The target is a methyltransferase from Cyanophyceae.

Target sequence: MGEIRSVPETIRPGEVFAQRGDFDRGIRTLLSHYDQLLTALSLCVPTETQRVLDLGCGTGNLSARILQRLPQAQITAMDYSPQMLCHAQAKLPPAQTTFITTDFGVWALHPELFPTLAPVDACVSSLAIHHLTHDMKQQLFRQIFAHLRPGGCFWNADPVLAVHPQSTALYQRVRQELTPTEPIPERGTVQSCGYSSQDQLATLAEHLDWLKAAGFAGVDAVWQYFGWAIFGGYVPE

Starting binder sequence: MEQIKFYLYMLKNNFKQLKQIPKLAKETIEEIKKLGEGDKEEIEKKLEKLNALIYLFEIVLEHIKIIVKQLFEEVKKQ

Folding the sequences together gives this model.
Amino acid sequence: MGEIRSVPETIRPGEVFAQRGDFDRGIRTLLSHYDQLLTALSLCVPTETQRVLDLGCGTGNLSARILQRLPQAQITAMDYSPQMLCHAQAKLPPAQTTFITTDFGVWALHPELFPTLAPVDACVSSLAIHHLTHDMKQQLFRQIFAHLRPGGCFWNADPVLAVHPQSTALYQRVRQELTPTEPIPERGTVQSCGYSSQDQLATLAEHLDWLKAAGFAGVDAVWQYFGWAIFGGYVPE
Amino acid sequence: MEQIKFYLYMLKNNFKQLKQIPKLAKETIEEIKKLGEGDKEEIEKKLEKLNALIYLFEIVLEHIKIIVKQLFEEVKKQ
């Protein structure tokens, strides 16, 4: 017999790792192409962009790259973890950054609970949206579309599933070869945020279809490295 | 000292958000009171909003607890 669940899974967007105090070193250990991915993602933001929303900003690595390219930009940096935002604050210029501690899945479902979030020219995210269920990804894409100004854009970098079994095997082998051989921490040493992982990975094609269904135009993938991709679209003028 | 100032800033913002939640819940309750038996789907939607408000309360409270803990740690470093 299955166990009775005490927490609704459909409203629990992916958990933010609150206790990864060494995130910047750890992510580079787990993902050897991390810096290339962030550089590519930052280049997707148009040069005249003024206001940017960074969803799941972590320690601020993507936002820092965007501000390096676009010194006129204003960033709203959103993350679940106050500790991640403290690291981001140390990295990002305070005159150009607003920090929000929240669960962006709640924002996606109930944007009326966040009346102070102003519309933006660009929304970006890296390695955060994949923590959501498929339904939550679709709802988030609809909310991002609604929150962008006409002509605005959304760009996301995330893991994606392969379509064919041979490609699945290739992605898995490449991930294993690129991942260091150091032991994966046991359950007691890795922060669990109180809920099971809700990661429901999807194919690139599924993400593009969901963006089109949300109303985005110019939907495309502009970068892919095996099972990691950068994809997005534009809000019509 | 800059870390303490940032944590105090975040703490203040989280308490402001915590104060908003009862107001939003009251508004939702009044909206439900205006609905009748023929409005089952709309009532369910508003109850889901109340569940989201409960969840938001839990998140904000958890963030406040984490921030206060971090403030204690920062003060000990002084």

All structures and outcomes here are computed, so every verdict reflects a predicted interface score and not a measured affinity.

The first step, N14Q in the binder's first helix, is predicted to be advantageous. N14 hydrogen-bonds to target T101, whereas the longer glutamine only grazes it, so the contacts do not explain the gain. Q14 enters the parent sequence, the best design so far.

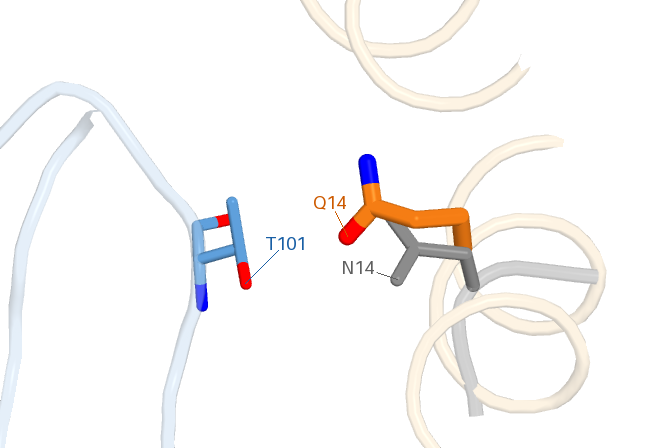
Binder N14Q beside target T101, with the old side chain in gray, the new one in orange and the target in blue. The close-ups each come from a single predicted structure, whose polar contacts are dashed; the text goes by what most predictions agree on, which may be fewer bonds.

I59A, in the second helix, is predicted to be tolerated. Isoleucine rests against target Y80 and D103, while alanine just reaches Y80, suggesting that these contacts add little at this stage. The parent sequence keeps I59.

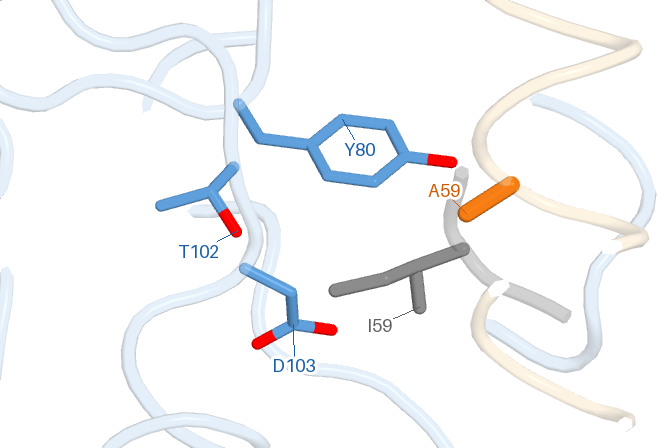
Binder I59A with target Y80, T102 and D103.

Together, L53G and E58M come out ahead in the prediction. Glycine gives up most of the leucine's contact with target L113, and position 58 has no consistent partner either way. Binder L56 gains target F114, and binder Q14 settles against target T101 as binder H63 leaves it. The benefit may lie in this repacking. Both substitutions are kept.

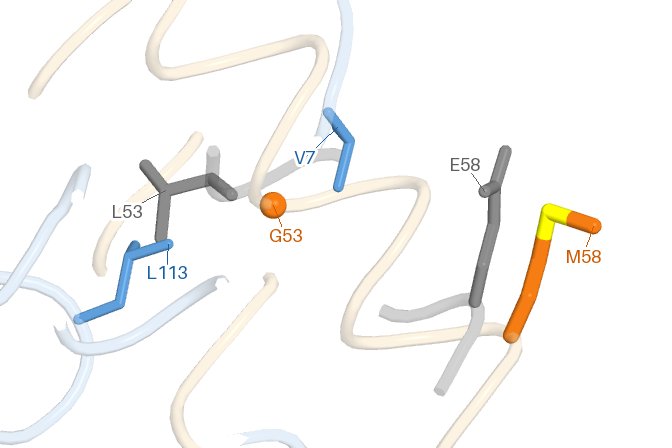
Binder L53G and E58M with target V7 and L113.

K49N, E62D and H63D give what is expected to be a much weaker binder. In the parent sequence, K49 touches target E112, E62 and H63 hydrogen-bond to target Y80, and H63 also lies against Y80 and P82. The variant cannot be placed reliably, so its contacts are unknown. A charged aspartate may suit these rings poorly, but no substitution is isolated and none is kept.

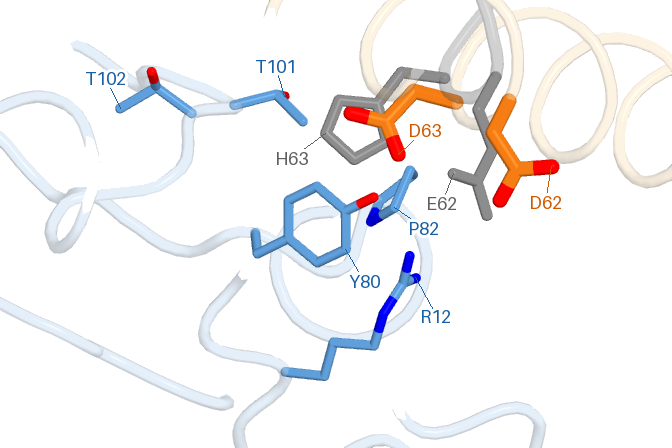
Binder H63D and E62D with target R12, Y80, P82, T101 and T102.

The pair A52S and H63I is superior by the score. Serine turns a simple contact with target H110 into a hydrogen bond. Isoleucine gives up the bond to the target's Y80 backbone and offers a nonpolar surface to Y80 and T101. Binder M10, Q17 and L24 gain target T101, F114 and E112, respectively, while binder Q14, K49 and Y55 lose packing contacts. Either substitution could be responsible, and both join the parent sequence.

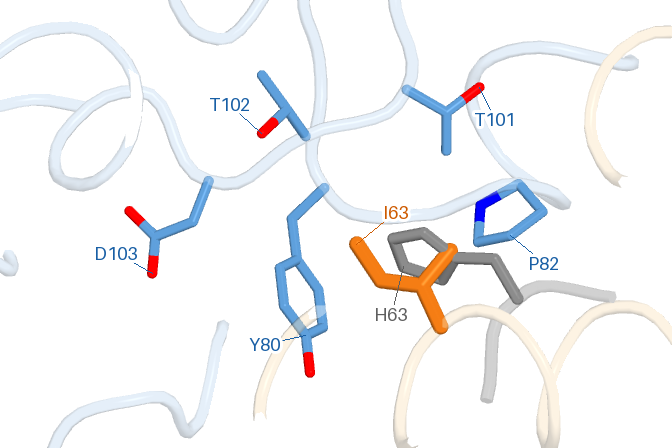
Binder H63I with target Y80, P82, T101, T102 and D103.

Y7N with I63T leaves the score about level. Asparagine retains only a trace of the tyrosine's contact with target P82 and C86, and threonine trades packing against target Y80 and T101 for a hydrogen bond to target R12. New bonds from binder Q3 to target C86 and Q89, and from binder Y9 to the target's F99 backbone, may offset the lost packing. Neither substitution is adopted.

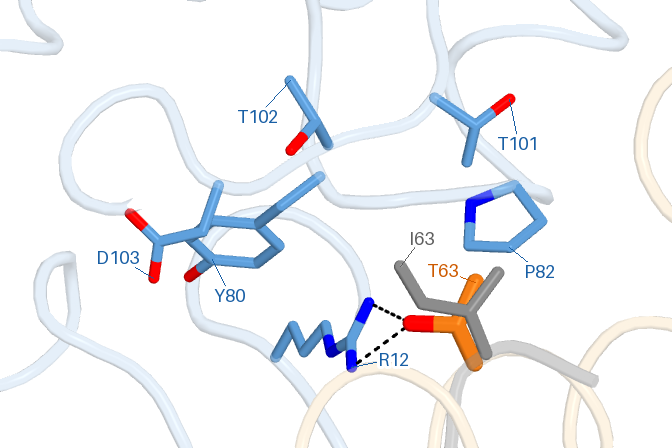
Binder I63T with target R12, Y80, P82, T101, T102 and D103.

On its own, I63Y is predicted to be severely damaging. Tyrosine keeps target Y80, exchanges T101 for T102 and bonds to the D103 backbone, but the link between binder S52 and target H110 disappears. The large ring may disturb how the second helix sits. I63 stays.

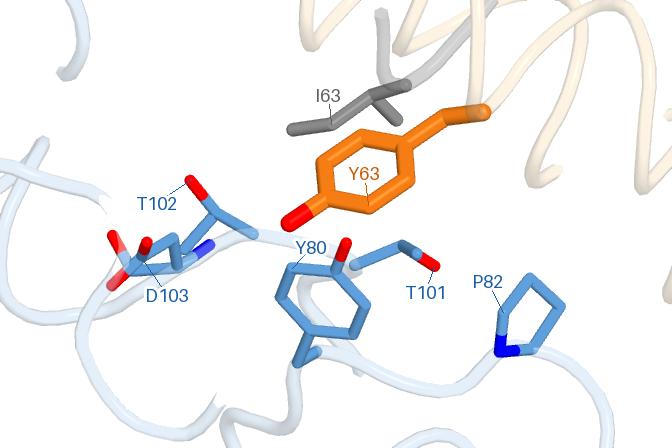
Binder I63Y with target Y80, P82, T101, T102 and D103.

M10F and E62L fall far behind in the prediction. Methionine spans target P82, L85 and T101, whereas phenylalanine leaves P82 for F99. Position 62 only brushes target Y80 before and after. A rigid ring may fit worse than a flexible chain, though losing the glutamate could also matter. Both are dropped.

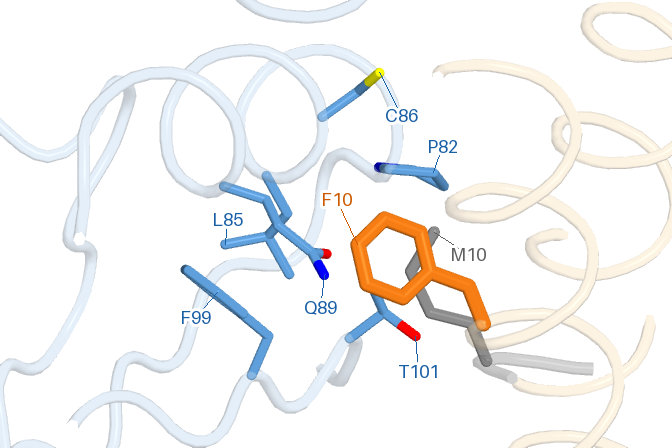
Binder M10F with target P82, L85, C86, Q89, F99 and T101.

Combining Q14Y with Q70F is expected to hurt badly. In the parent sequence, Q14 hydrogen-bonds to the target's T101 backbone and Q70 leans on target Q83. The variant has no dependable modelled placement, so crowding by either ring is only a guess. The glutamines remain.

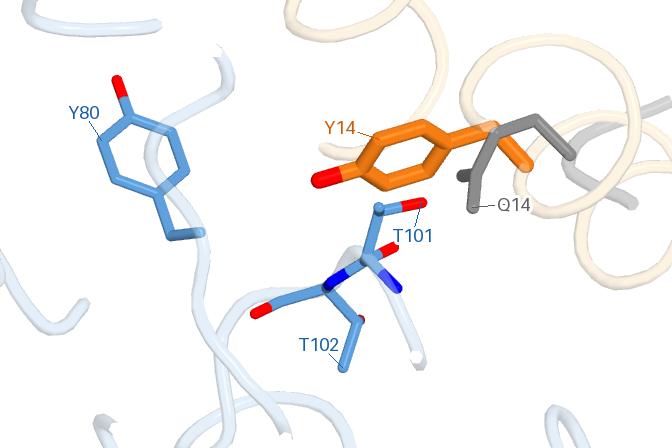
Binder Q14Y with target Y80, T101 and T102.

The step Y7M, M10I and L24H is far inferior by the score. Position 7 loses target P82, position 10 keeps T101 but loses P82 and L85, and position 24 keeps L113 but loses E112. The binder shifts, with its Q3 leaving target C86 and its K49, S52 and Y55 gaining packing contacts. Thinner coverage of the target's P82 helix is a plausible cause, and the set is discarded.

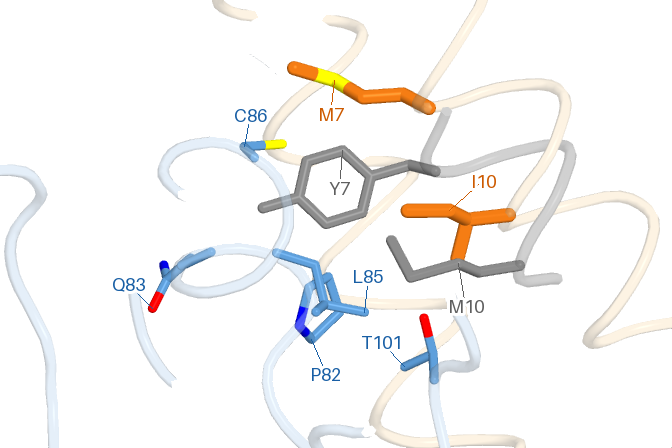
Binder M10I and Y7M with target P82, Q83, L85, C86 and T101.

With Q3K, Q17L and L56V, the design is expected to be a stronger binder. Lysine preserves the contact with target C86. Leucine at 17 reaches target L113 as well as F114, while valine at 56 holds target V106 and swaps L113 for H110. Binder I21 also gains target L113. Better nonpolar coverage of this greasy patch probably contributes, although the substitutions are not separated. All three pass into the parent sequence.

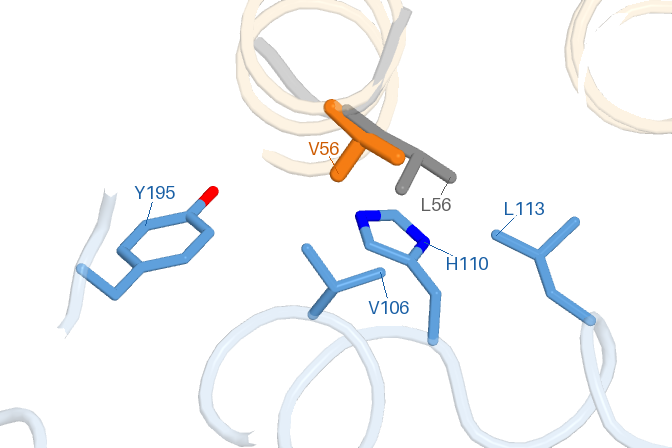
Binder L56V with target V106, H110, L113 and Y195.

Y7L plus Q70M makes little predicted difference. Leucine keeps target C86 but loses P82, which methionine picks up alongside Q83. The changes may balance, and the parent sequence stands.

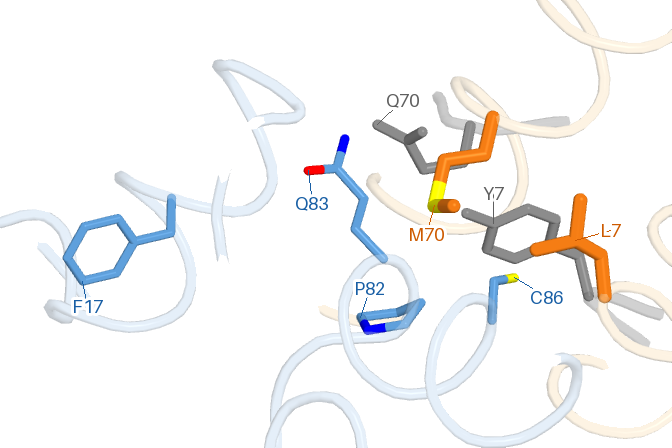
Binder Q70M and Y7L with target F17, P82, Q83 and C86.

Q20N, I66E and Q70M come out behind in the prediction. Position 20 still skims target L113, 66 still meets P82 and 70 still meets Q83, while binder M58 gains target V7. These contacts offer no clear reason for the decline. None of the substitutions is retained.

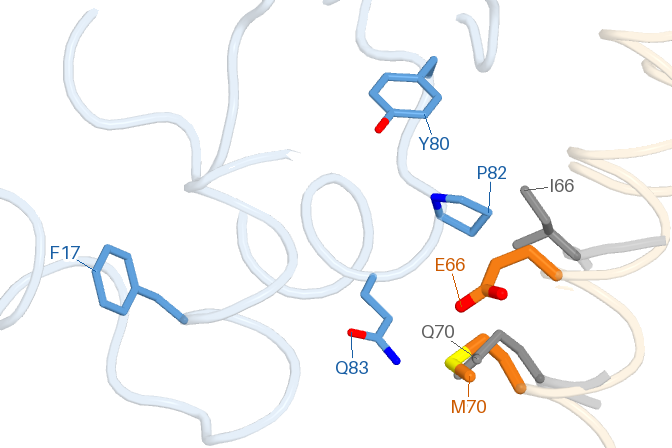
Binder I66E and Q70M with target F17, Y80, P82 and Q83.

The combination Y7L, I66E and Q70M is predicted to be tolerated. Leucine again loses target P82 and methionine gains it, while glutamate stays against P82 and hydrogen-bonds to target Q83. Since Y7L with Q70M is also neutral, I66E seems harmless in this setting. That casts suspicion on Q20N in the preceding step, though position 7 also differs. The parent sequence is unchanged.

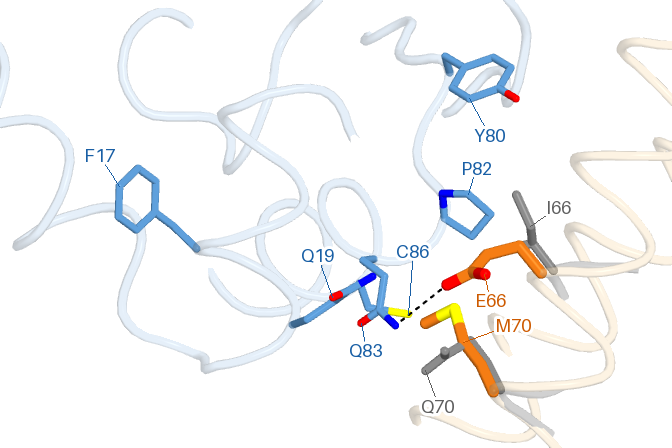
Binder I66E and Q70M with target F17, Q19, Y80, P82, Q83 and C86.

I21V, Y55F and M58E are neutral by the score. Valine loses target L113. Phenylalanine, lacking a hydroxyl, drops the bond to the target's G194 backbone but still covers G194 and Y195. Glutamate lightly meets target C193, and binder I59 gains target D103. The lost contacts appear dispensable or compensated, and the set is not adopted.

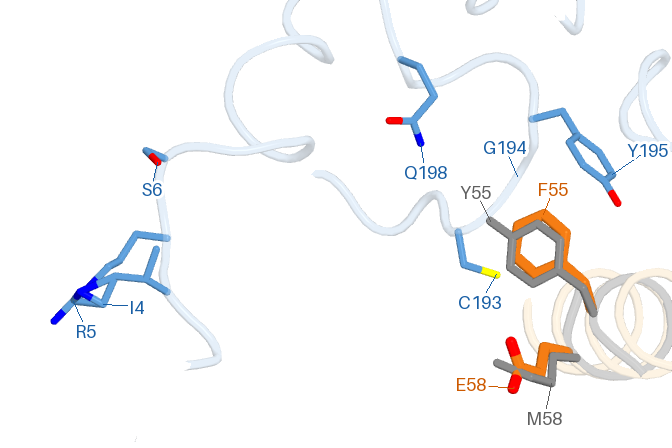
Binder Y55F and M58E with target I4, R5, S6, C193, G194, Y195 and Q198.

The best design carries Q3K, N14Q, Q17L, A52S, L53G, L56V, E58M and H63I. It is far superior to the start by the score, and its interface is predicted with confidence.

Final binder sequence: MEKIKFYLYMLKNQFKLLKQIPKLAKETIEEIKKLGEGDKEEIEKKLEKLNSGIYVFMIVLEIIKIIVKQLFEEVKKQ

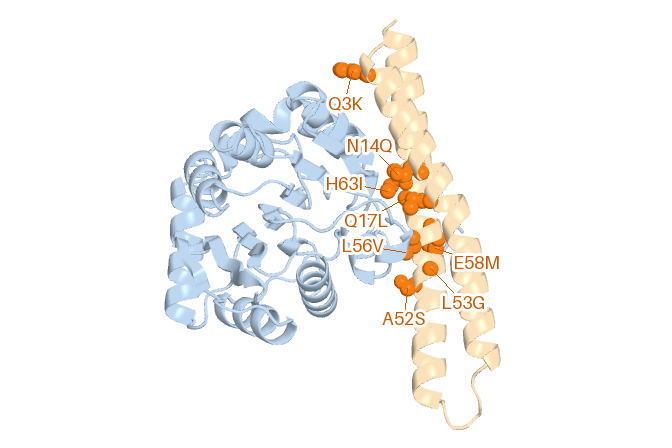
The final complex, with the target in pale blue, the binder in pale orange and side chains that differ from the start as orange spheres.

Against this target, the predictions favor largely nonpolar coverage of two patches. At the first, binder F6, Y7, M10, I66 and I67 cover target P82, L85, C86 and F99, with binder I63 against neighboring target Y80. At the second, binder L17, I21, L24 and V56 cover target V106, L113 and F114. Nearby, an aromatic ring at binder position 55 lies over target G194 and Y195. The favored polar partners are binder Q14 for the target's T101 backbone and binder S52 for target H110.

Binder positions 7, 21, 59, 66 and 70 accept some variation in the predictions, whereas position 10 is best left as flexible methionine and 63 as a compact residue such as isoleucine. The clearest thing to avoid is tyrosine at 63. Phenylalanine or isoleucine at 10, aspartates at 62 and 63, and aromatic rings at 14 and 70 are also disfavored, though only as parts of combined changes.